We start with a 63-residue minibinder, two helices joined by a loop, lying along a helix of its target, a DUF2812 domain-containing protein from the Terrabacteria group.

Here is the target: MYKTNTDTDEFIIEISVDSYNEIFNGWDPSPVKRRDLDPEVLEFIESSAADIPVRYPVELHFYMPAEQRDEEKEHLSAEGIRNNFSYTIALIRRSLADIRRKTMTYAVAAFAFLTLRYMSRPAAPTNLLTTILIEGLSIGGWVFLWEAFSLFFFSGQETNNQLKRHLRLLEAKIIFKYL

And here is the starting design: SKEEKLAENPALQLKTQWEIGIEVIKINDEDDPDSKKRRKELKKEFDKAKKEFLAKQIKIELQ

This is the structural model for those sequences.
Amino acid sequence: MYKTNTDTDEFIIEISVDSYNEIFNGWDPSPVKRRDLDPEVLEFIESSAADIPVRYPVELHFYMPAEQRDEEKEHLSAEGIRNNFSYTIALIRRSLADIRRKTMTYAVAAFAFLTLRYMSRPAAPTNLLTTILIEGLSIGGWVFLWEAFSLFFFSGQETNNQLKRHLRLLEAKIIFKYL
Amino acid sequence: SKEEKLAENPALQLKTQWEIGIEVIKINDEDDPDSKKRRKELKKEFDKAKKEFLAKQIKIELQ
């Protein structure tokens, strides 16, 4: 169960780190505002976000030792975190577009295969090869249709939910607390 | 059998696909643990229905 901020009614995702550098990938030579997040930190945030229904807004609270307090690093780190979420959102949107294109392609192929099978129904097959091709159209058509349904109802919805969660993270308040 | 082929009507299988898909849409607007579990169950039902339908369709086409 996650705490809520009683002032905002937003769920709190708490991250404990020893320094600002621990938020980001130590092997990434990029400037902080474009540096990748530390994989373990990112995984924790994403897993925590997935546990909270997307209709509820969230806040990110980073806890650090008091001696680490630095307002400039705080600002740069928050910018870097939001830039990482923006980049991830762009990747998810691209993935969703790919899924939608595949769904339409499979639906069109299914329709084409099944239509050709229907149109070939009056003709008596003249040889074994023709018979195999005609019967394969029906089976192939149904395979494409089931795959189109699977992409649309499962993969598409899963990716869309992932998008919603990251959009929520992008708009989340980022609060640094020093102990 | 002619009755067996009619009883395995593809339109009935499409209805099953559609009903599962509609239920997935209804619950995917609710991102909570019960909805995630139910969606997983629906995916299993969908895959099972697909396997059974394609096996029957292959049998019908080869007769």

Every structure and outcome here is computed, not measured in a lab. Residues numbered above 100 are the target's, and lower numbers are the binder's unless I say otherwise.

The target offers an aromatic stripe: Trp142, Trp146, Phe149, Phe153 and Phe154. Both binder helices cover it, with Phe46 in the middle and salt bridges around the edges. We compare each mutant with the parent, meaning the best design so far.

The Lys43Arg/Phe53Asn mutant is predicted to bind about as tightly as the parent. Arginine rests on Phe154 as lysine does, while the smaller Asn53 keeps Trp146 but loses Trp142, so the ring at 53 seems dispensable. The parent stays.

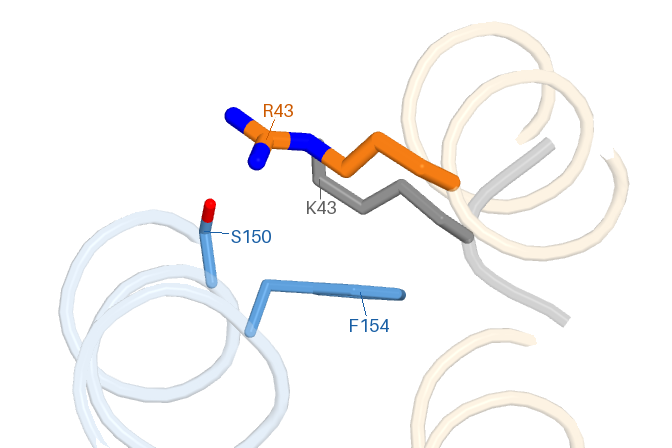
Lys43Arg beside Ser150 and Phe154, with the old side chain gray, the new one orange and target residues blue. Only one of the repeated predictions is pictured each time, with dashes for its possible hydrogen bonds; the text follows the consensus of the predictions, so the two can differ.

Taken together, Asp31Ile/Arg39His appears to strongly disfavor modelled binding. In the parent, loop residue Asp31 pairs with Arg165, and Arg39 in the second helix with Glu158. The mutant cannot be placed reliably, so blaming the lost charges is only an inference.

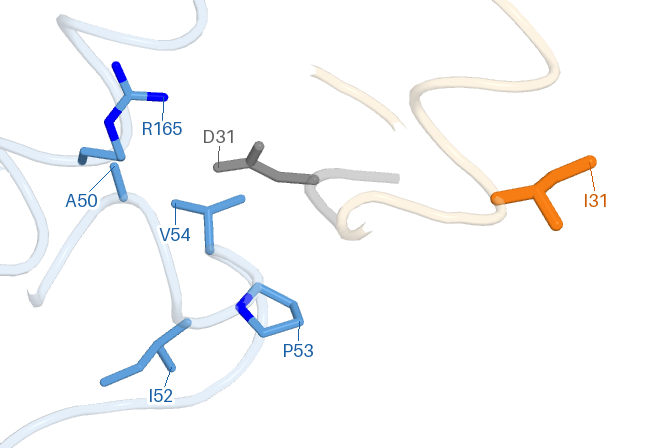
Asp31Ile, laid onto the earlier pose, with target Ala50, Ile52, Pro53, Val54 and Arg165.

Adding Gln17Lys/Phe46Pro should make binding far weaker. The parent's Gln17 lies against Trp146 and Phe149, and Phe46 touches both, plus Ser150 and Phe154. No dependable structure emerges, but proline removes that central ring and probably disturbs the second helix.

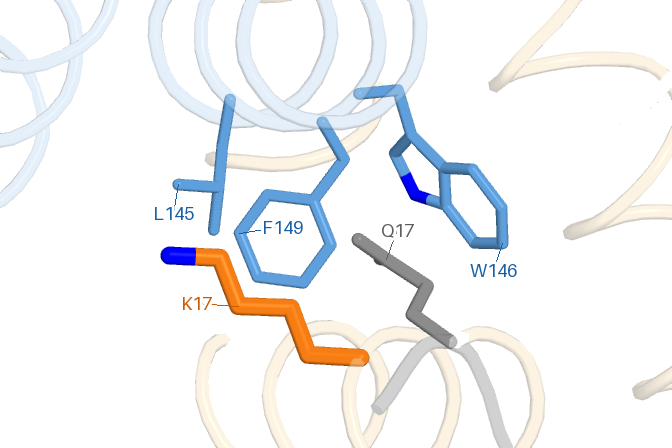
Gln17Lys, laid onto the earlier pose, with Leu145, Trp146 and Phe149.

The Arg39Lys/Leu54Asp mutant is predicted to bind less tightly, and its placement is uncertain. Lysine keeps the charge that pairs with Glu158, so I suspect the aspartate, which puts a carboxylate where leucine covers hydrophobic Val143.

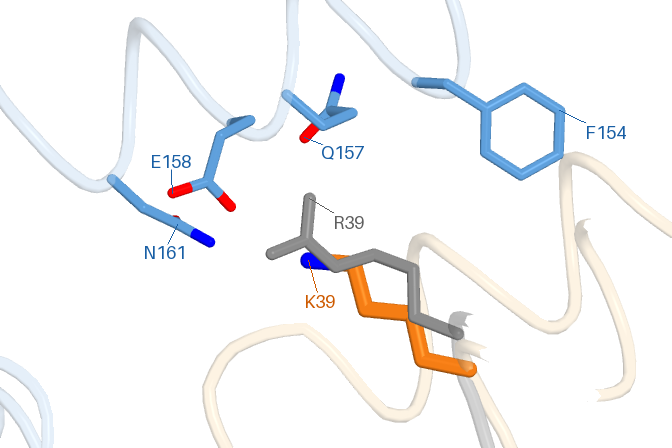
Arg39Lys with Phe154, Gln157, Glu158 and Asn161.

As a pair, Phe46Val/Leu54Glu appears to weigh heavily against computed binding. We have no trustworthy pose, but valine is probably too small to fill the space between Trp146 and Phe154, and an acid again replaces the leucine beside Val143.

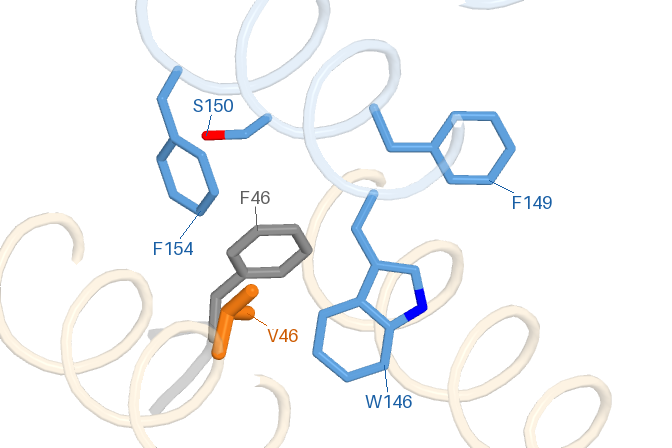
Phe46Val with Trp146, Phe149, Ser150 and Phe154.

Introducing Gln17Tyr/Phe53Tyr should weaken binding. Both original residues touch Trp146, one from each helix. Tyrosines might crowd that tryptophan, but the mutant's position is too uncertain to tell. The starting design remains our parent.

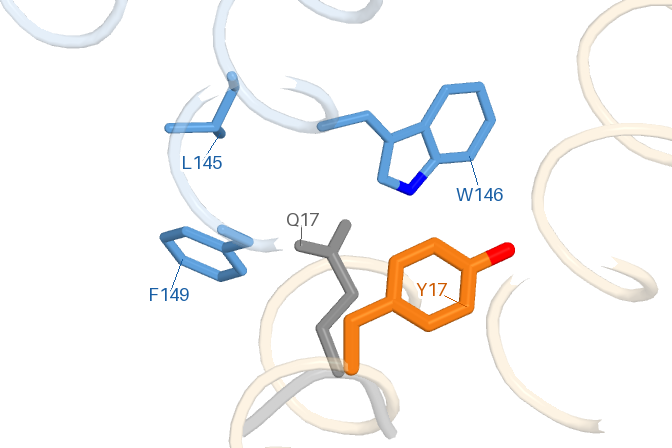
Gln17Tyr with Leu145, Trp146 and Phe149.

The Arg39Phe/Gln57Arg mutant is predicted to bind more tightly. Phe39 trades a salt bridge for packing against Phe154 and Glu158. Arg57 gives up a hydrogen bond to Ser138, keeps Trp142 and reaches Ile139. The binder's loop also gains hydrogen bonds to target Val54 and Arg55. Broader nonpolar coverage may explain the gain, and this becomes the parent.

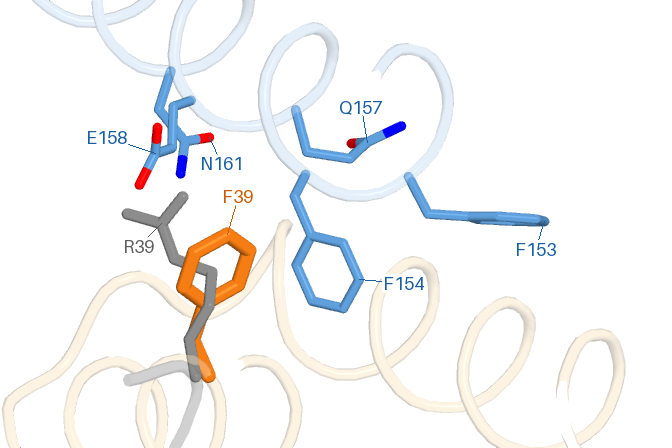
Arg39Phe with Phe153, Phe154, Gln157, Glu158 and Asn161.

In combination, Gly21Val/Phe39Trp/Phe46Ile appears to sharply reduce predicted binding, leaving no clear pose. Bulk is added where Gly21 grazes Phe153 and where Phe39 meets Phe154, while the central ring disappears. Any of these could contribute.

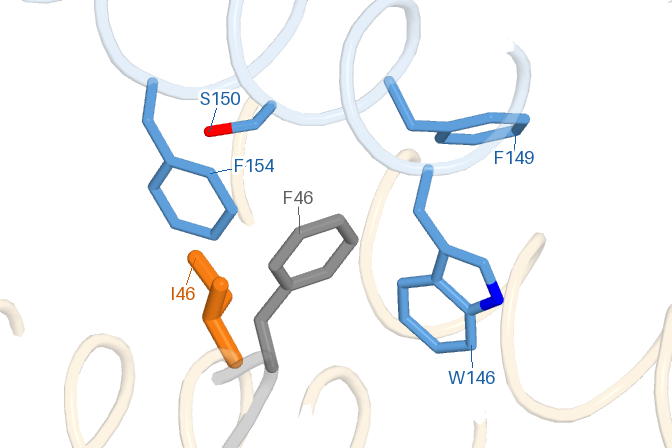
Phe46Ile, laid onto the earlier pose, with Trp146, Phe149, Ser150 and Phe154.

Adding Gln17Trp/Gly21Ile should make binding weaker. Trp17 retains Trp146 and Phe149, and Ile21 now presses on Phe153, but binder Trp18 loses that same ring. Extra bulk on the first helix may displace existing packing.

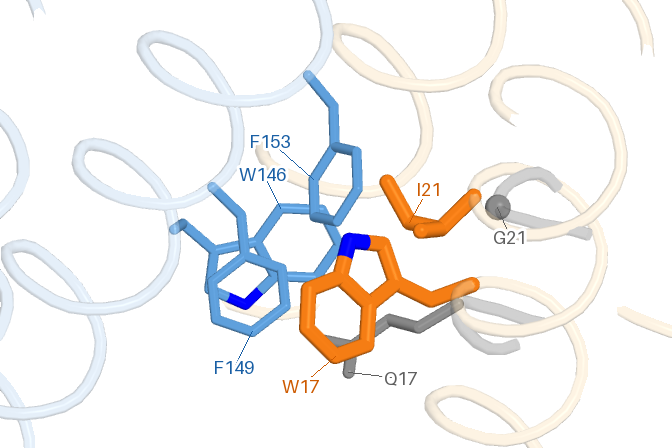
Gln17Trp/Gly21Ile with Trp146, Phe149 and Phe153, the old binder laid onto the new pose.

The Asp32Phe/Phe46Ile mutant is predicted to bind far less tightly, with no settled placement. It removes a loop salt bridge to target Arg55 as well as the central ring. Phe46 is a common thread in large losses, although it never changes alone.

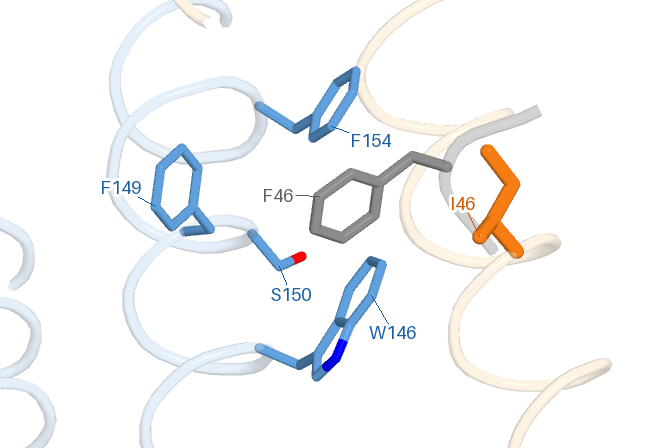
Phe46Ile among Trp146, Phe149, Ser150 and Phe154, overlaid on the earlier pose.

Taken together, Pro10Ser/Leu42Val appears to favor modelled binding. Ser10 stays against Trp142, and Val42 settles onto Phe154, which leucine only brushes. Binder Glu3 gains a salt bridge to Arg121 and Gln13 reaches Trp142, though Trp18 loses Phe149 and Phe153. Perhaps the first helix reseats itself. We carry both substitutions forward.

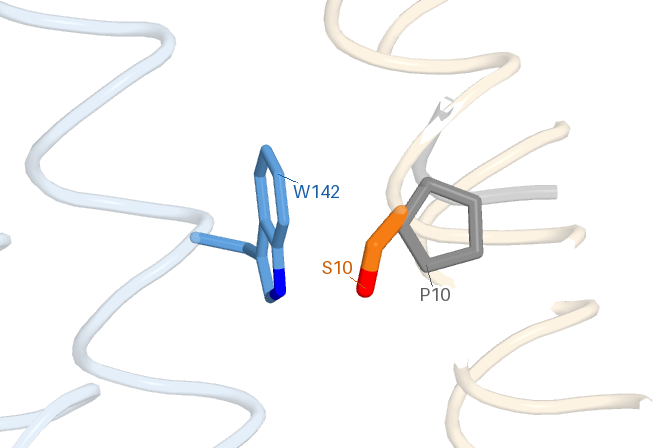
Pro10Ser beside Trp142.

Adding Ile25Ser/Lys43His/Leu54Val should leave binding much the same. Ser25 exchanges contact with Phe153 for a hydrogen bond to Gln157, His43 keeps Phe154, and Val54 holds Val143 but loses Trp142. Position 54 seems to tolerate a smaller side chain that is still nonpolar. The parent stays.

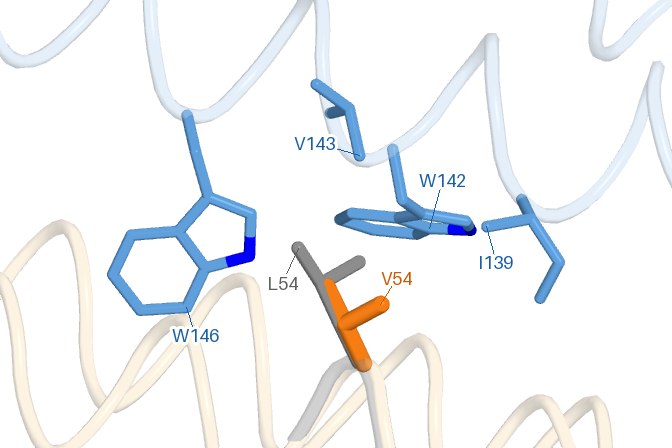
Leu54Val with Ile139, Trp142, Val143 and Trp146.

The Ser10Asp/Leu14Ile/Val42Leu mutant is expected to bind about as tightly as the parent. Positions 10 and 14 still touch Trp142, and 42 still touches Phe154. Asp10 adds a hydrogen bond to Trp142, possibly offset as binder Glu61 loses its bond to Ser138 and approaches like-charged Glu135. We keep none of these.

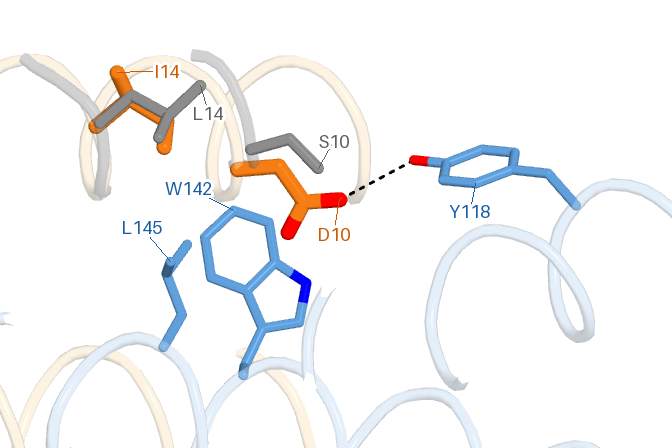
Ser10Asp/Leu14Ile with Tyr118, Trp142 and Leu145.

As a pair, Phe39Ile/Arg57Pro appears to favor computed binding. Ile39 keeps Phe154 but lets go of Glu158, and Pro57 loses arginine's contacts with Ser138, Ile139 and Trp142. Binder Trp18 does regain Phe149 and Phe153, yet the contacts don't readily explain the improvement. This is our new parent.

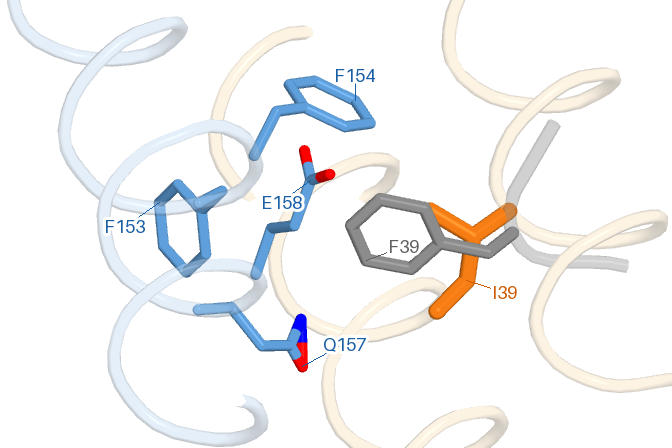
Phe39Ile with Phe153, Phe154, Gln157 and Glu158.

Introducing Val24Ala/Ile39Phe/Phe53Met should make little difference to binding. Ala24 still meets Phe154 and Met53 still meets Trp146, so these nonpolar replacements seem adequate. Phe39 extends to Gln157 and Glu158 without a net gain, and the parent stays.

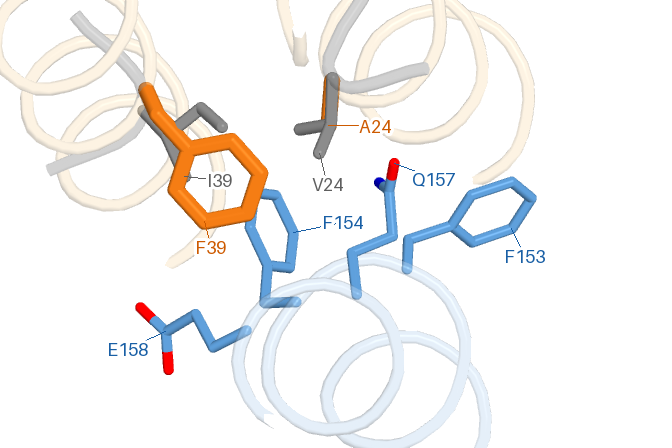
Val24Ala/Ile39Phe with Phe153, Phe154, Gln157 and Glu158.

The Val24Ala/Phe53Met/Pro57Arg mutant is predicted to bind more tightly. Ala24 keeps Phe154 and adds a backbone hydrogen bond to Gln157, while Met53 stays on Trp146. Where proline makes no lasting contact, Arg57 lies across Ile139 and Trp142 and hydrogen-bonds to Ser138, as binder Glu61 does again. Comparison with the previous mutant points toward arginine, with its long stem and polar tip, though position 39 differs too. All three substitutions go forward.

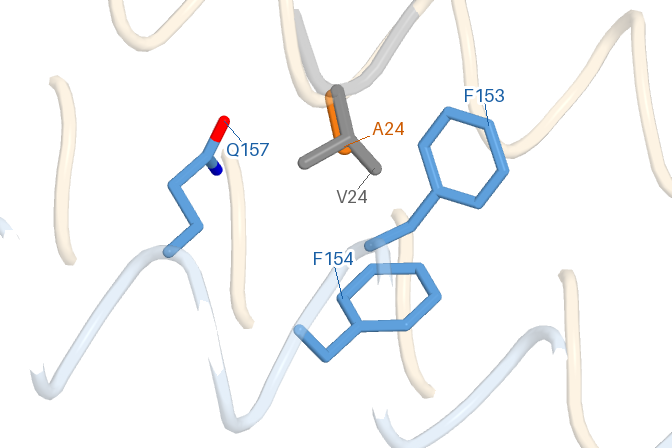
Val24Ala with Phe153, Phe154 and Gln157.

Taken together, Glu3Arg/Pro33Ala appears neutral for predicted binding. Arg3 loses glutamate's salt bridge to Arg117 and its contact with Arg121, and Ala33 in the loop leaves target Pro53. These peripheral contacts seem to matter little. We keep the parent.

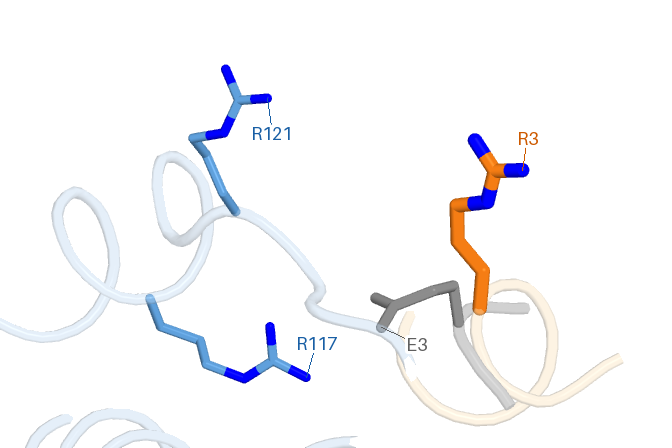
Glu3Arg with Arg117 and Arg121.

Adding Gln13Trp/Asn28His should make binding weaker. Trp13 touches Trp142 and Trp146 but lacks glutamine's hydrogen bond to Trp146. His28 keeps Gln157 and Asn161 and adds Glu158, while backbone hydrogen bonds from Ala24 to Gln157 and from Asp31 to target Arg55 disappear. The added packing may not repay those polar losses, and the parent stays.

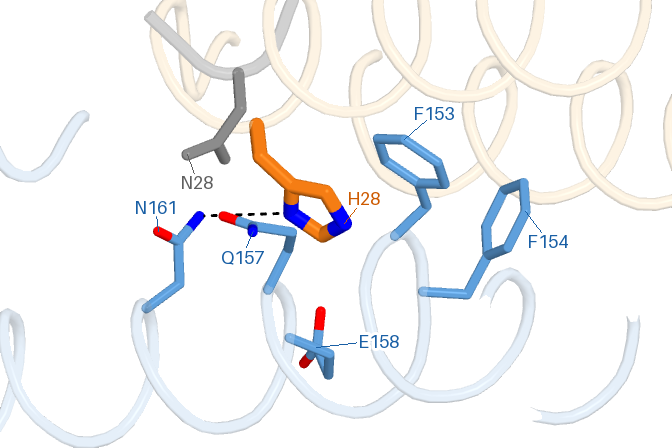
Asn28His with Phe153, Phe154, Gln157, Glu158 and Asn161.

The best of the series is therefore Pro10Ser/Val24Ala/Arg39Ile/Leu42Val/Phe53Met/Gln57Arg. It has a confidently modelled interface and is predicted to bind far better than the start.

Here is its sequence: SKEEKLAENSALQLKTQWEIGIEAIKINDEDDPDSKKRIKEVKKEFDKAKKEMLAKRIKIELQ

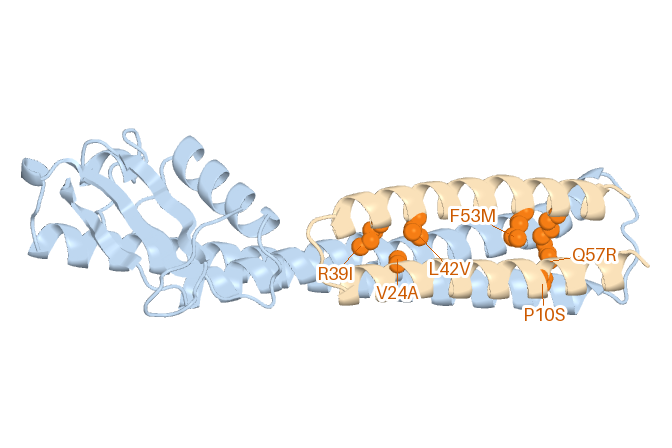
The final complex, with the target pale blue, the binder pale orange and side chains that differ from the start as orange spheres.

So what does this target want? The predictions favor close nonpolar coverage of its aromatic stripe, centered on Phe46 and flanked by Gln17 and Trp18. Around Phe154 they favor modest hydrophobic side chains, such as Ala24, Ile39 and Val42. At the other end, they favor a nonpolar residue at 54 against Val143 and accept methionine or phenylalanine at 53. Arginine at 57 suits Ser138, Ile139 and Trp142, although one improved mutant has proline there. Polar Gln13 and Asn28 supply hydrogen bonds to Trp146 and Asn161.

The predictions argue against replacing Phe46, putting an acid at 54, adding bulky side chains at 13, 17 or 21, and swapping the loop's aspartates for hydrophobic residues. Because the substitutions always come in groups, each of these preferences remains an inference.